The target is a bacterial protein containing a DUF7832 domain. Its binding site spans helices, strands and loops, mixing exposed aromatic rings with many acidic side chains.

The target sequence, which may be one domain of the protein, is: MKYDDASWHFGGDFPRELPSEAGATHIAMFVAWAALNGLAGEMHTGDFPAELESLRSRRLTPRQWFLDVCDGKFTDDDLSDDGNLFAASYYDAPDGDPVSYIADYSYAFPDGESLYSVADGWETYATIQPILDRRHKEWLLAR

The starting binder is a 66-residue miniprotein: RPLSPWRRYLERHGLRDPDDDDDDASPDSPRGRAHARRVQMLDMIIRTLYRLLGGEAFAALYEALQ

A model of the two together, with the target as the first chain:
Amino acid sequence: MKYDDASWHFGGDFPRELPSEAGATHIAMFVAWAALNGLAGEMHTGDFPAELESLRSRRLTPRQWFLDVCDGKFTDDDLSDDGNLFAASYYDAPDGDPVSYIADYSYAFPDGESLYSVADGWETYATIQPILDRRHKEWLLAR
Amino acid sequence: RPLSPWRRYLERHGLRDPDDDDDDASPDSPRGRAHARRVQMLDMIIRTLYRLLGGEAFAALYEALQ
Repeated sequence: MKYDDASWHFGGDFPRELPSEAGATHIAMFVAWAALNGLAGEMHTGDFPAELESLRSRRLTPRQWFLDVCDGKFTDDDLSDDGNLFAASYYDAPDGDPVSYIADYSYAFPDGESLYSVADGWETYATIQPILDRRHKEWLLAR
Repeated sequence: RPLSPWRRYLERHGLRDPDDDDDDASPDSPRGRAHARRVQMLDMIIRTLYRLLGGEAFAALYEALQ
């Protein structure tokens, strides 16, 4: 299962002034949060633990890590079984669901011209993290 | 050309890349474009509401829709 791909955003209606990496930022924040909050899949914990440690220690930004390790592809191999259940309902929320990751991301960063203009960095992560923590807790209570 | 960590993971475990079986996996695929369009539409709606309402009213509306 592929949830998202940075390359799907580049082209078409993508802002011409932004580099292609800007399509990865919103994806990277979710995957990094999942990996740092006990939802990392065996790919990260077993095959790429040094890279996961570089993320945990903040030597890499979430987008640097996501592009370097995941090739800009967010798939079910990135997450644990519980992580995939959460992502399937929240990241890949059904059309019309008022609760979704993309809606929360846009809500958290409403300034600027699009969600693609959000800068990579740990400040961005710190802004989205409490929202992700809350949604995950809500999901755990409702499942 | 060196393989990405993700591609190396697939080869190490004998797994098949589902994108290799799906012509819709490309950047210009109908699936990728449809996903990007949905993301961009939802983002535009939310940003438009923020611009029209201002921060406090926008936050109140967003929480009411949850």

The binder's first helix lies against target Asp47, Phe48 and Val69, its second runs from target Trp8 to the stretch between Ile102 and Tyr116, and its third covers target Tyr107. All structures are computed rather than measured, as is every verdict on whether a change strengthens, weakens or maintains binding. Below, changed residues belong to the binder, and the partners they touch to the target.

The first design has tyrosine in place of His13, which hydrogen-bonds to Asp47, and isoleucine in place of Leu42, which rests on Ile102 and Ala103. It comes out ahead of the start in the prediction and becomes the current lead. Tyr13 keeps the bond and also lies against Asp47, while Ile42 retains both partners. The larger ring may help, though neither change is tested alone.

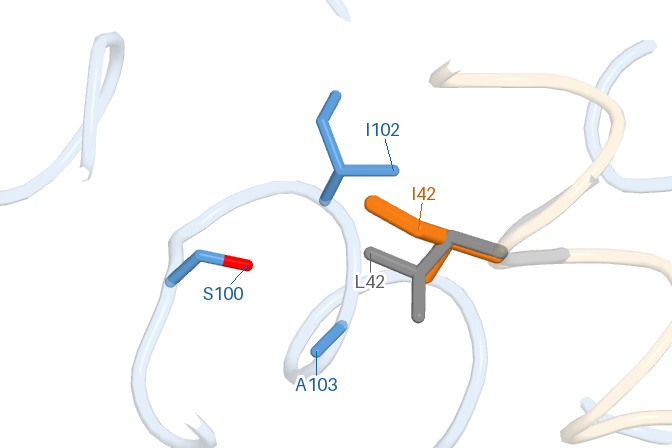
Isoleucine in place of Leu42 near target Ile102 and Ala103, with the old side chain gray, the new one orange and target residues blue. In every panel, a dashed line is a polar contact in that particular model; the discussion ignores those that don't recur across predictions.

Next come lysine in place of Arg47, which bonds to the backbone of Phe109, Pro110 and Asp111, and asparagine in place of Gln66, which bonds to Arg134 and Arg135. The prediction puts this design behind. Lys47 bonds only to Phe109, and Asn66 only to Arg135. Lysine's single amine probably cannot span the loop as arginine's broad guanidinium group does.

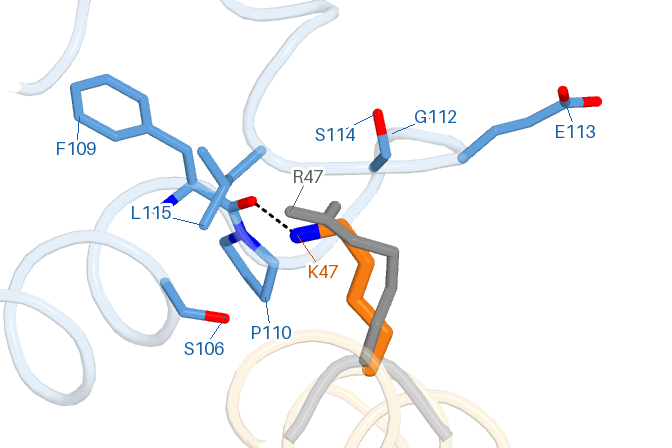
Lysine in place of Arg47, beside target Phe109, Pro110 and Ser114.

Threonine in place of Ser26 and alanine in place of Pro27 alter a loop where the serine's backbone bonds to Trp8 and the proline touches Ser7. The design comes out about level with the lead. Both contacts survive, suggesting that neither needs the original side chain.

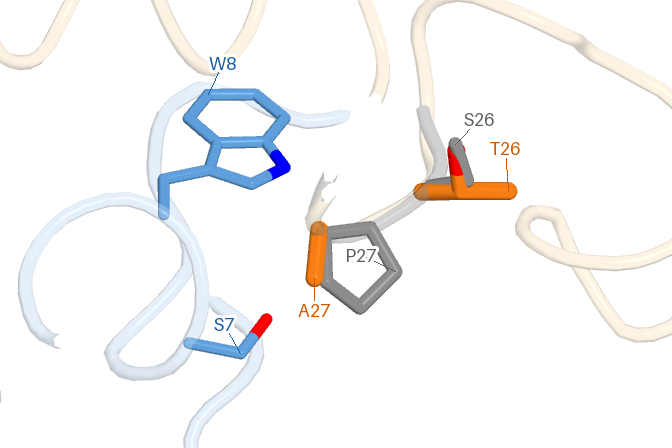
Threonine in place of Ser26 and alanine in place of Pro27, near target Ser7 and Trp8.

Another design has serine in place of Asp24, which grazes Trp8, and leucine in place of Arg47, the partner of the Phe109–Asp111 backbone. It falls far behind in the prediction. No reliable pose emerges, so new contacts cannot be read, but leucine's side chain cannot replace arginine's hydrogen bonds.

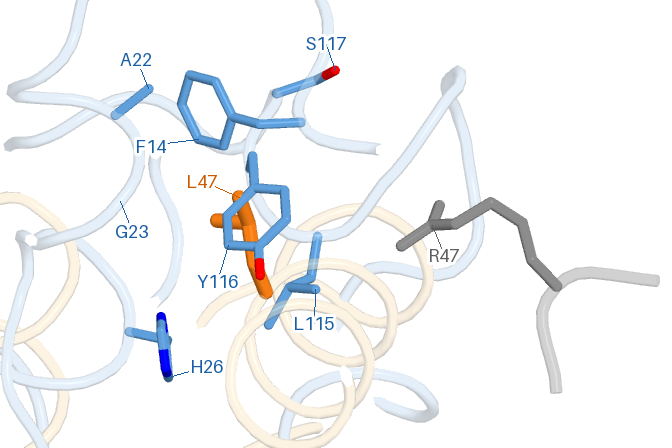
Leucine in place of Arg47, overlaid on the lead's pose, with target Leu115, Tyr116 and Ser117.

Isoleucine in place of Pro5, which sits on Phe48 and Val69, accompanies threonine in place of Gln66, bonded to Arg134 and Arg135. This design comes out far behind, and its placement on the target is uncertain. Proline may help start the first helix, and threonine may lack glutamine's reach, but their effects cannot be separated.

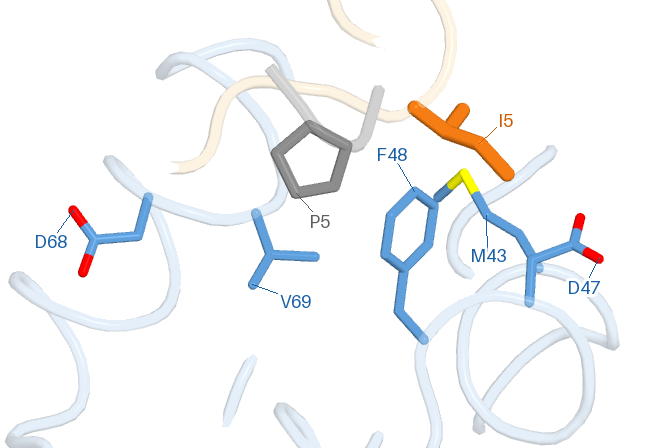
Isoleucine in place of Pro5, near target Phe48 and Val69.

The next design puts leucine in place of Arg31, which contacts Trp8 and the Lys2 backbone, and asparagine in place of Gln40, which bonds to Tyr116. The prediction is essentially unchanged. Leu31 finds no lasting partner, while Asn40 keeps the bond, so Arg31's contacts appear dispensable.

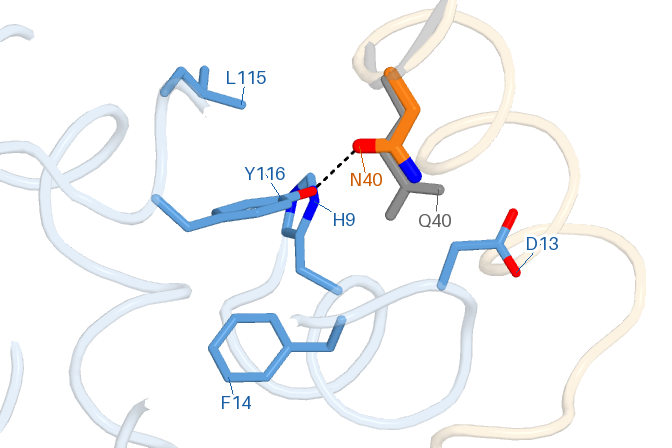
Asparagine in place of Gln40, near target His9 and Tyr116.

Lysine in place of Leu10, which has no regular partner, is paired with aspartate in place of Ala25, whose backbone bonds to Lys2 and Trp8. The design roughly ties with the lead. Lys10 stays unengaged, and Asp25 makes a backbone bond to Ser7 but approaches the like-charged Asp5. Binder Asp19 loses its salt bridges, a cost perhaps offset by new hydrogen bonds elsewhere.

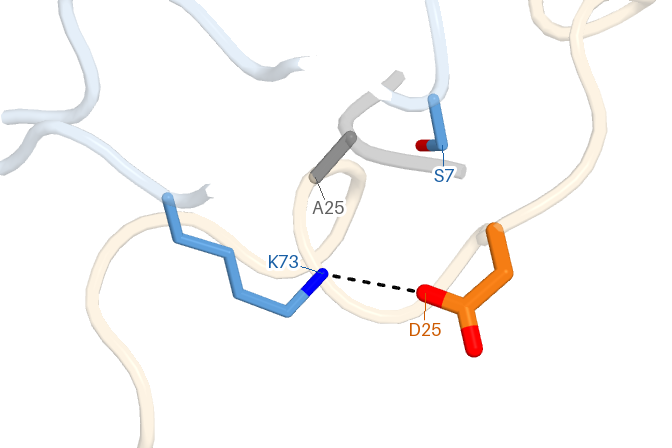
Aspartate in place of Ala25, near target Ser7 and Lys73, with the old binder overlaid on the new pose.

Isoleucine in place of Ala25 then joins glutamine in place of Arg47, altering the partners of Lys2 and Trp8 and of the Phe109–Asp111 backbone. The prediction leaves this design far behind, without a trustworthy pose. Since position 25 tolerates aspartate, suspicion falls on the loss of arginine's charge and reach.

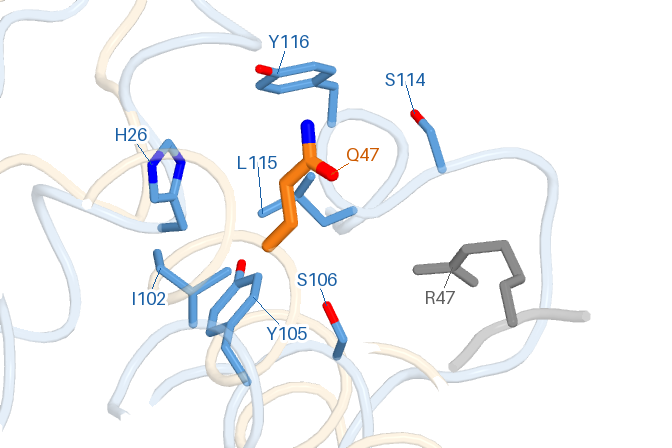
Glutamine in place of Arg47, overlaid on the lead's pose, with target Ser106, Ser114 and Leu115.

A further design has arginine in place of Trp6, which lies against Met43, Cys70, Asp71 and Lys73, and alanine in place of Gly32, which scarcely reaches Trp8. It comes out ahead, and both changes carry forward. Arg6 preserves a backbone bond to Val69 and all of that packing except with Met43, while Ala32 meets Trp8. A positive charge may suit this acidic target, and alanine generally steadies a helix.

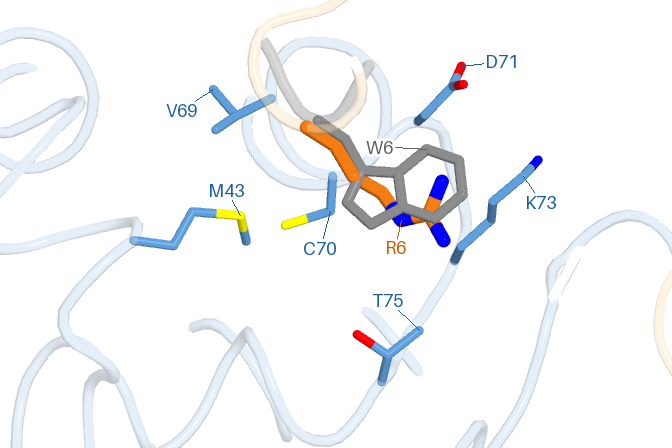
Arginine in place of Trp6, near target Val69, Cys70, Asp71 and Lys73.

Valine in place of Asp43 comes with isoleucine in place of Phe58. The aspartate bonds to Ser106 and the Leu115 backbone, and the phenylalanine covers Tyr107 and Pro110. In the prediction, the design lands far behind the current lead. Val43 touches only Leu115 and Ile58 only Tyr107, so lost bonds and reduced coverage may both contribute.

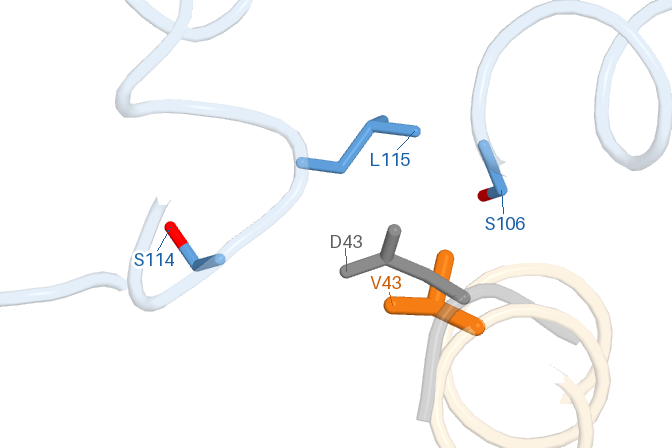
Valine in place of Asp43, near target Ser106, Ser114 and Leu115.

Tyrosine in place of Asp43 changes the same partner of Ser106 and Leu115, now with asparagine in place of Ile46, which rests on Ser106 and Tyr107. This design moves ahead in the prediction and becomes the current lead. Tyr43 nestles among Ser106, Phe109, Gly112, Ser114 and Leu115 and bonds to the backbone of Phe109 and Gly112, while Asn46 touches just Ser106. A ring tipped with a hydroxyl plausibly both fills this pocket and satisfies its polar edge, although the change is not isolated.

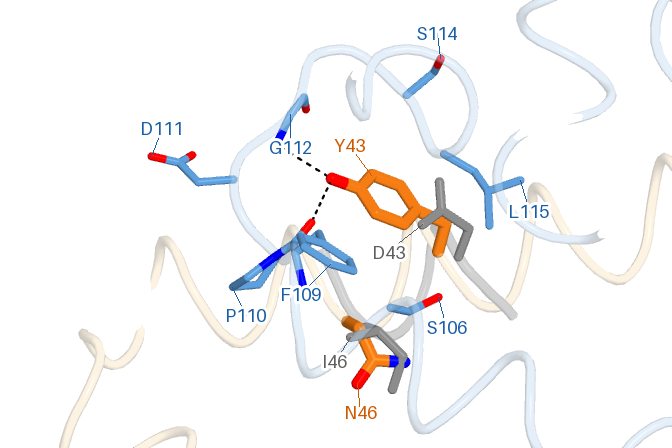
Tyrosine in place of Asp43 and asparagine in place of Ile46, with target Ser106, Phe109, Gly112 and Leu115.

Then come leucine in place of Ile42, which touches Ile102 and Ala103, and alanine in place of Asn46, which touches Ser106. The design holds about even. Leu42 retains only Ile102, while Ala46 meets Ser106 and Tyr107, suggesting some latitude at both positions.

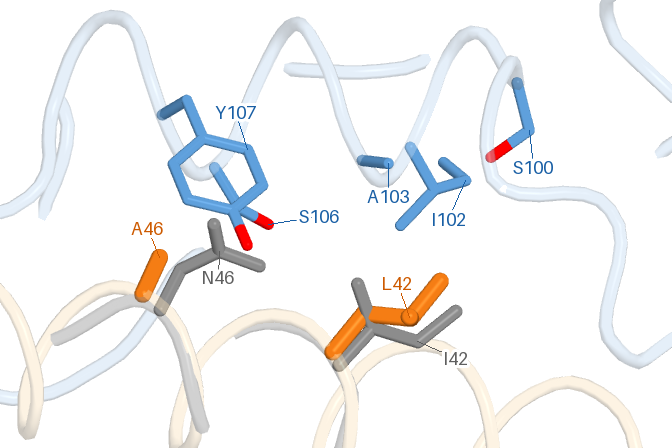
Leucine in place of Ile42 and alanine in place of Asn46, near target Ile102, Ala103, Ser106 and Tyr107.

Leucine in place of Tyr13, bonded to Asp47, is combined with valine in place of Ala59, which abuts Tyr107. The pair comes out behind in the prediction. Val59 keeps its partner but Leu13 has no persistent contact, making the lost hydrogen bond the likelier cause.

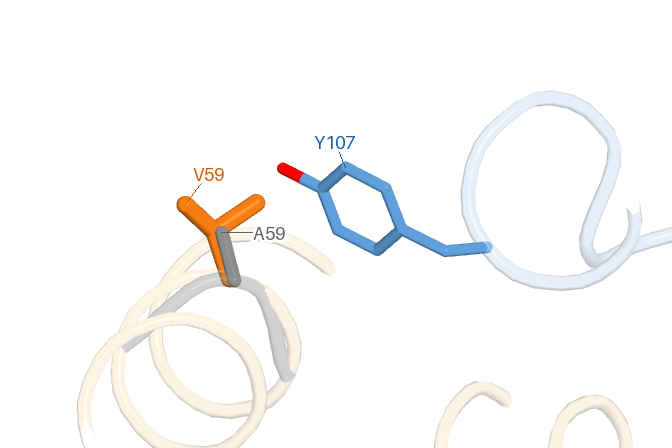
Valine in place of Ala59, beside target Tyr107.

Leucine in place of Tyr13, the partner of Asp47, recurs with arginine in place of Tyr43, which fills the pocket between Ser106 and Leu115. Here the prediction drops far behind the lead. Leu13 is again idle, and Arg43 keeps both backbone bonds but packs against Leu115 alone. The steeper fall with the same Leu13 suggests that these bonds cannot make up for the ring's fit.

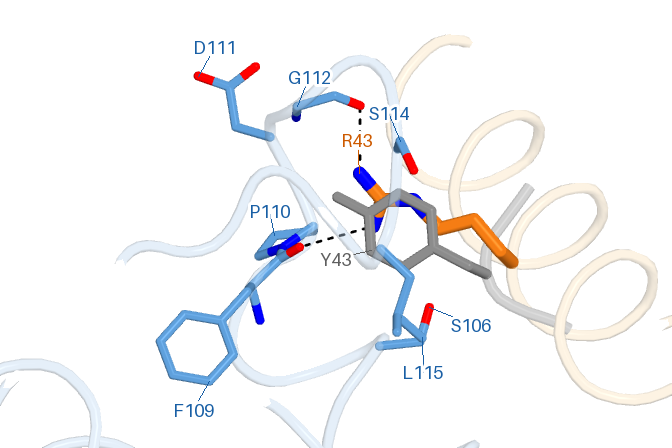
Arginine in place of Tyr43, with target Phe109, Gly112 and Leu115.

Another pairing is lysine in place of Arg7, which brushes Asp71, and glycine in place of Ala32, which leans on Trp8. It comes out neither ahead nor behind. Lys7 remains peripheral and Gly32 nearly loses Trp8, hinting that the earlier gain owes more to Arg6 than to Ala32.

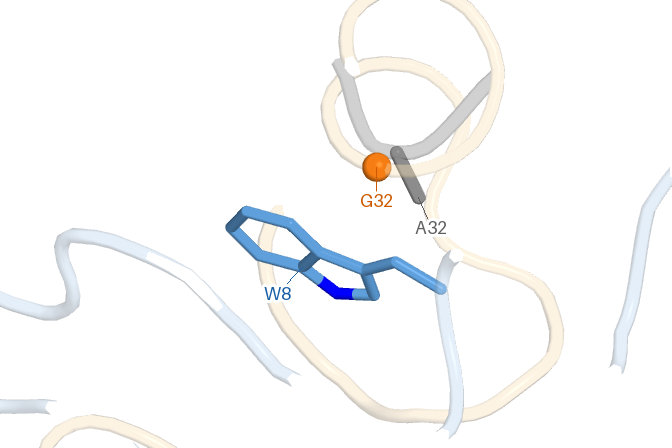
Glycine in place of Ala32, beside target Trp8.

Tyrosine in place of Ser4, which skims Asp68, Val69 and Asp71, accompanies tyrosine in place of Pro18, which lies on Met1 and Thr75. The design comes out behind. Tyr4 meets Asp71, and Tyr18 keeps proline's partners while adding Lys2 and bonds to Asp76 and the Met1 backbone. These gains do not explain the result, though some packing against target Phe48 and Phe109 is lost elsewhere.

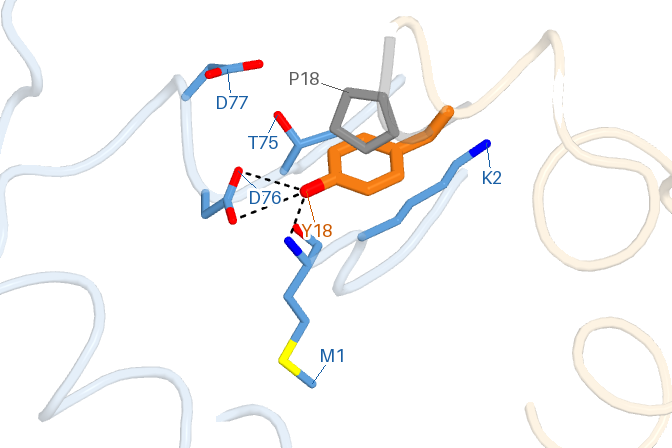
Tyrosine in place of Pro18, near target Met1, Lys2, Thr75 and Asp76.

The best design overall carries Arg6, Tyr13, Ala32, Ile42, Tyr43 and Asn46. It comes out far ahead of the start in the prediction, with a confidently modelled interface.

Its sequence is: RPLSPRRRYLERYGLRDPDDDDDDASPDSPRARAHARRVQMIYMINRTLYRLLGGEAFAALYEALQ

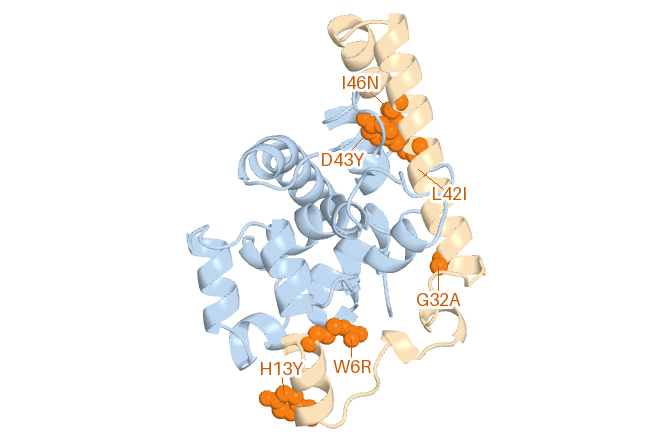
The final complex, with the target pale blue, the binder pale orange and side chains that differ from the start as orange spheres.

The predictions, all drawn from paired changes, favor a binder that grips the target's Phe109–Ser114 loop, with tyrosine at binder position 43 to pack and hydrogen-bond, and arginine at 47 to reach several backbone groups. On the first helix they favor Tyr13 against target Asp47, and probably Arg6. Binder Pro5 and Phe58 appear worth keeping for their nonpolar packing, whereas positions 26, 27, 31, 32, 40, 42 and 46 allow some variation. They disfavor lysine, leucine or glutamine at 47, valine or arginine at 43, leucine at 13, and tyrosines at 4 and 18 together.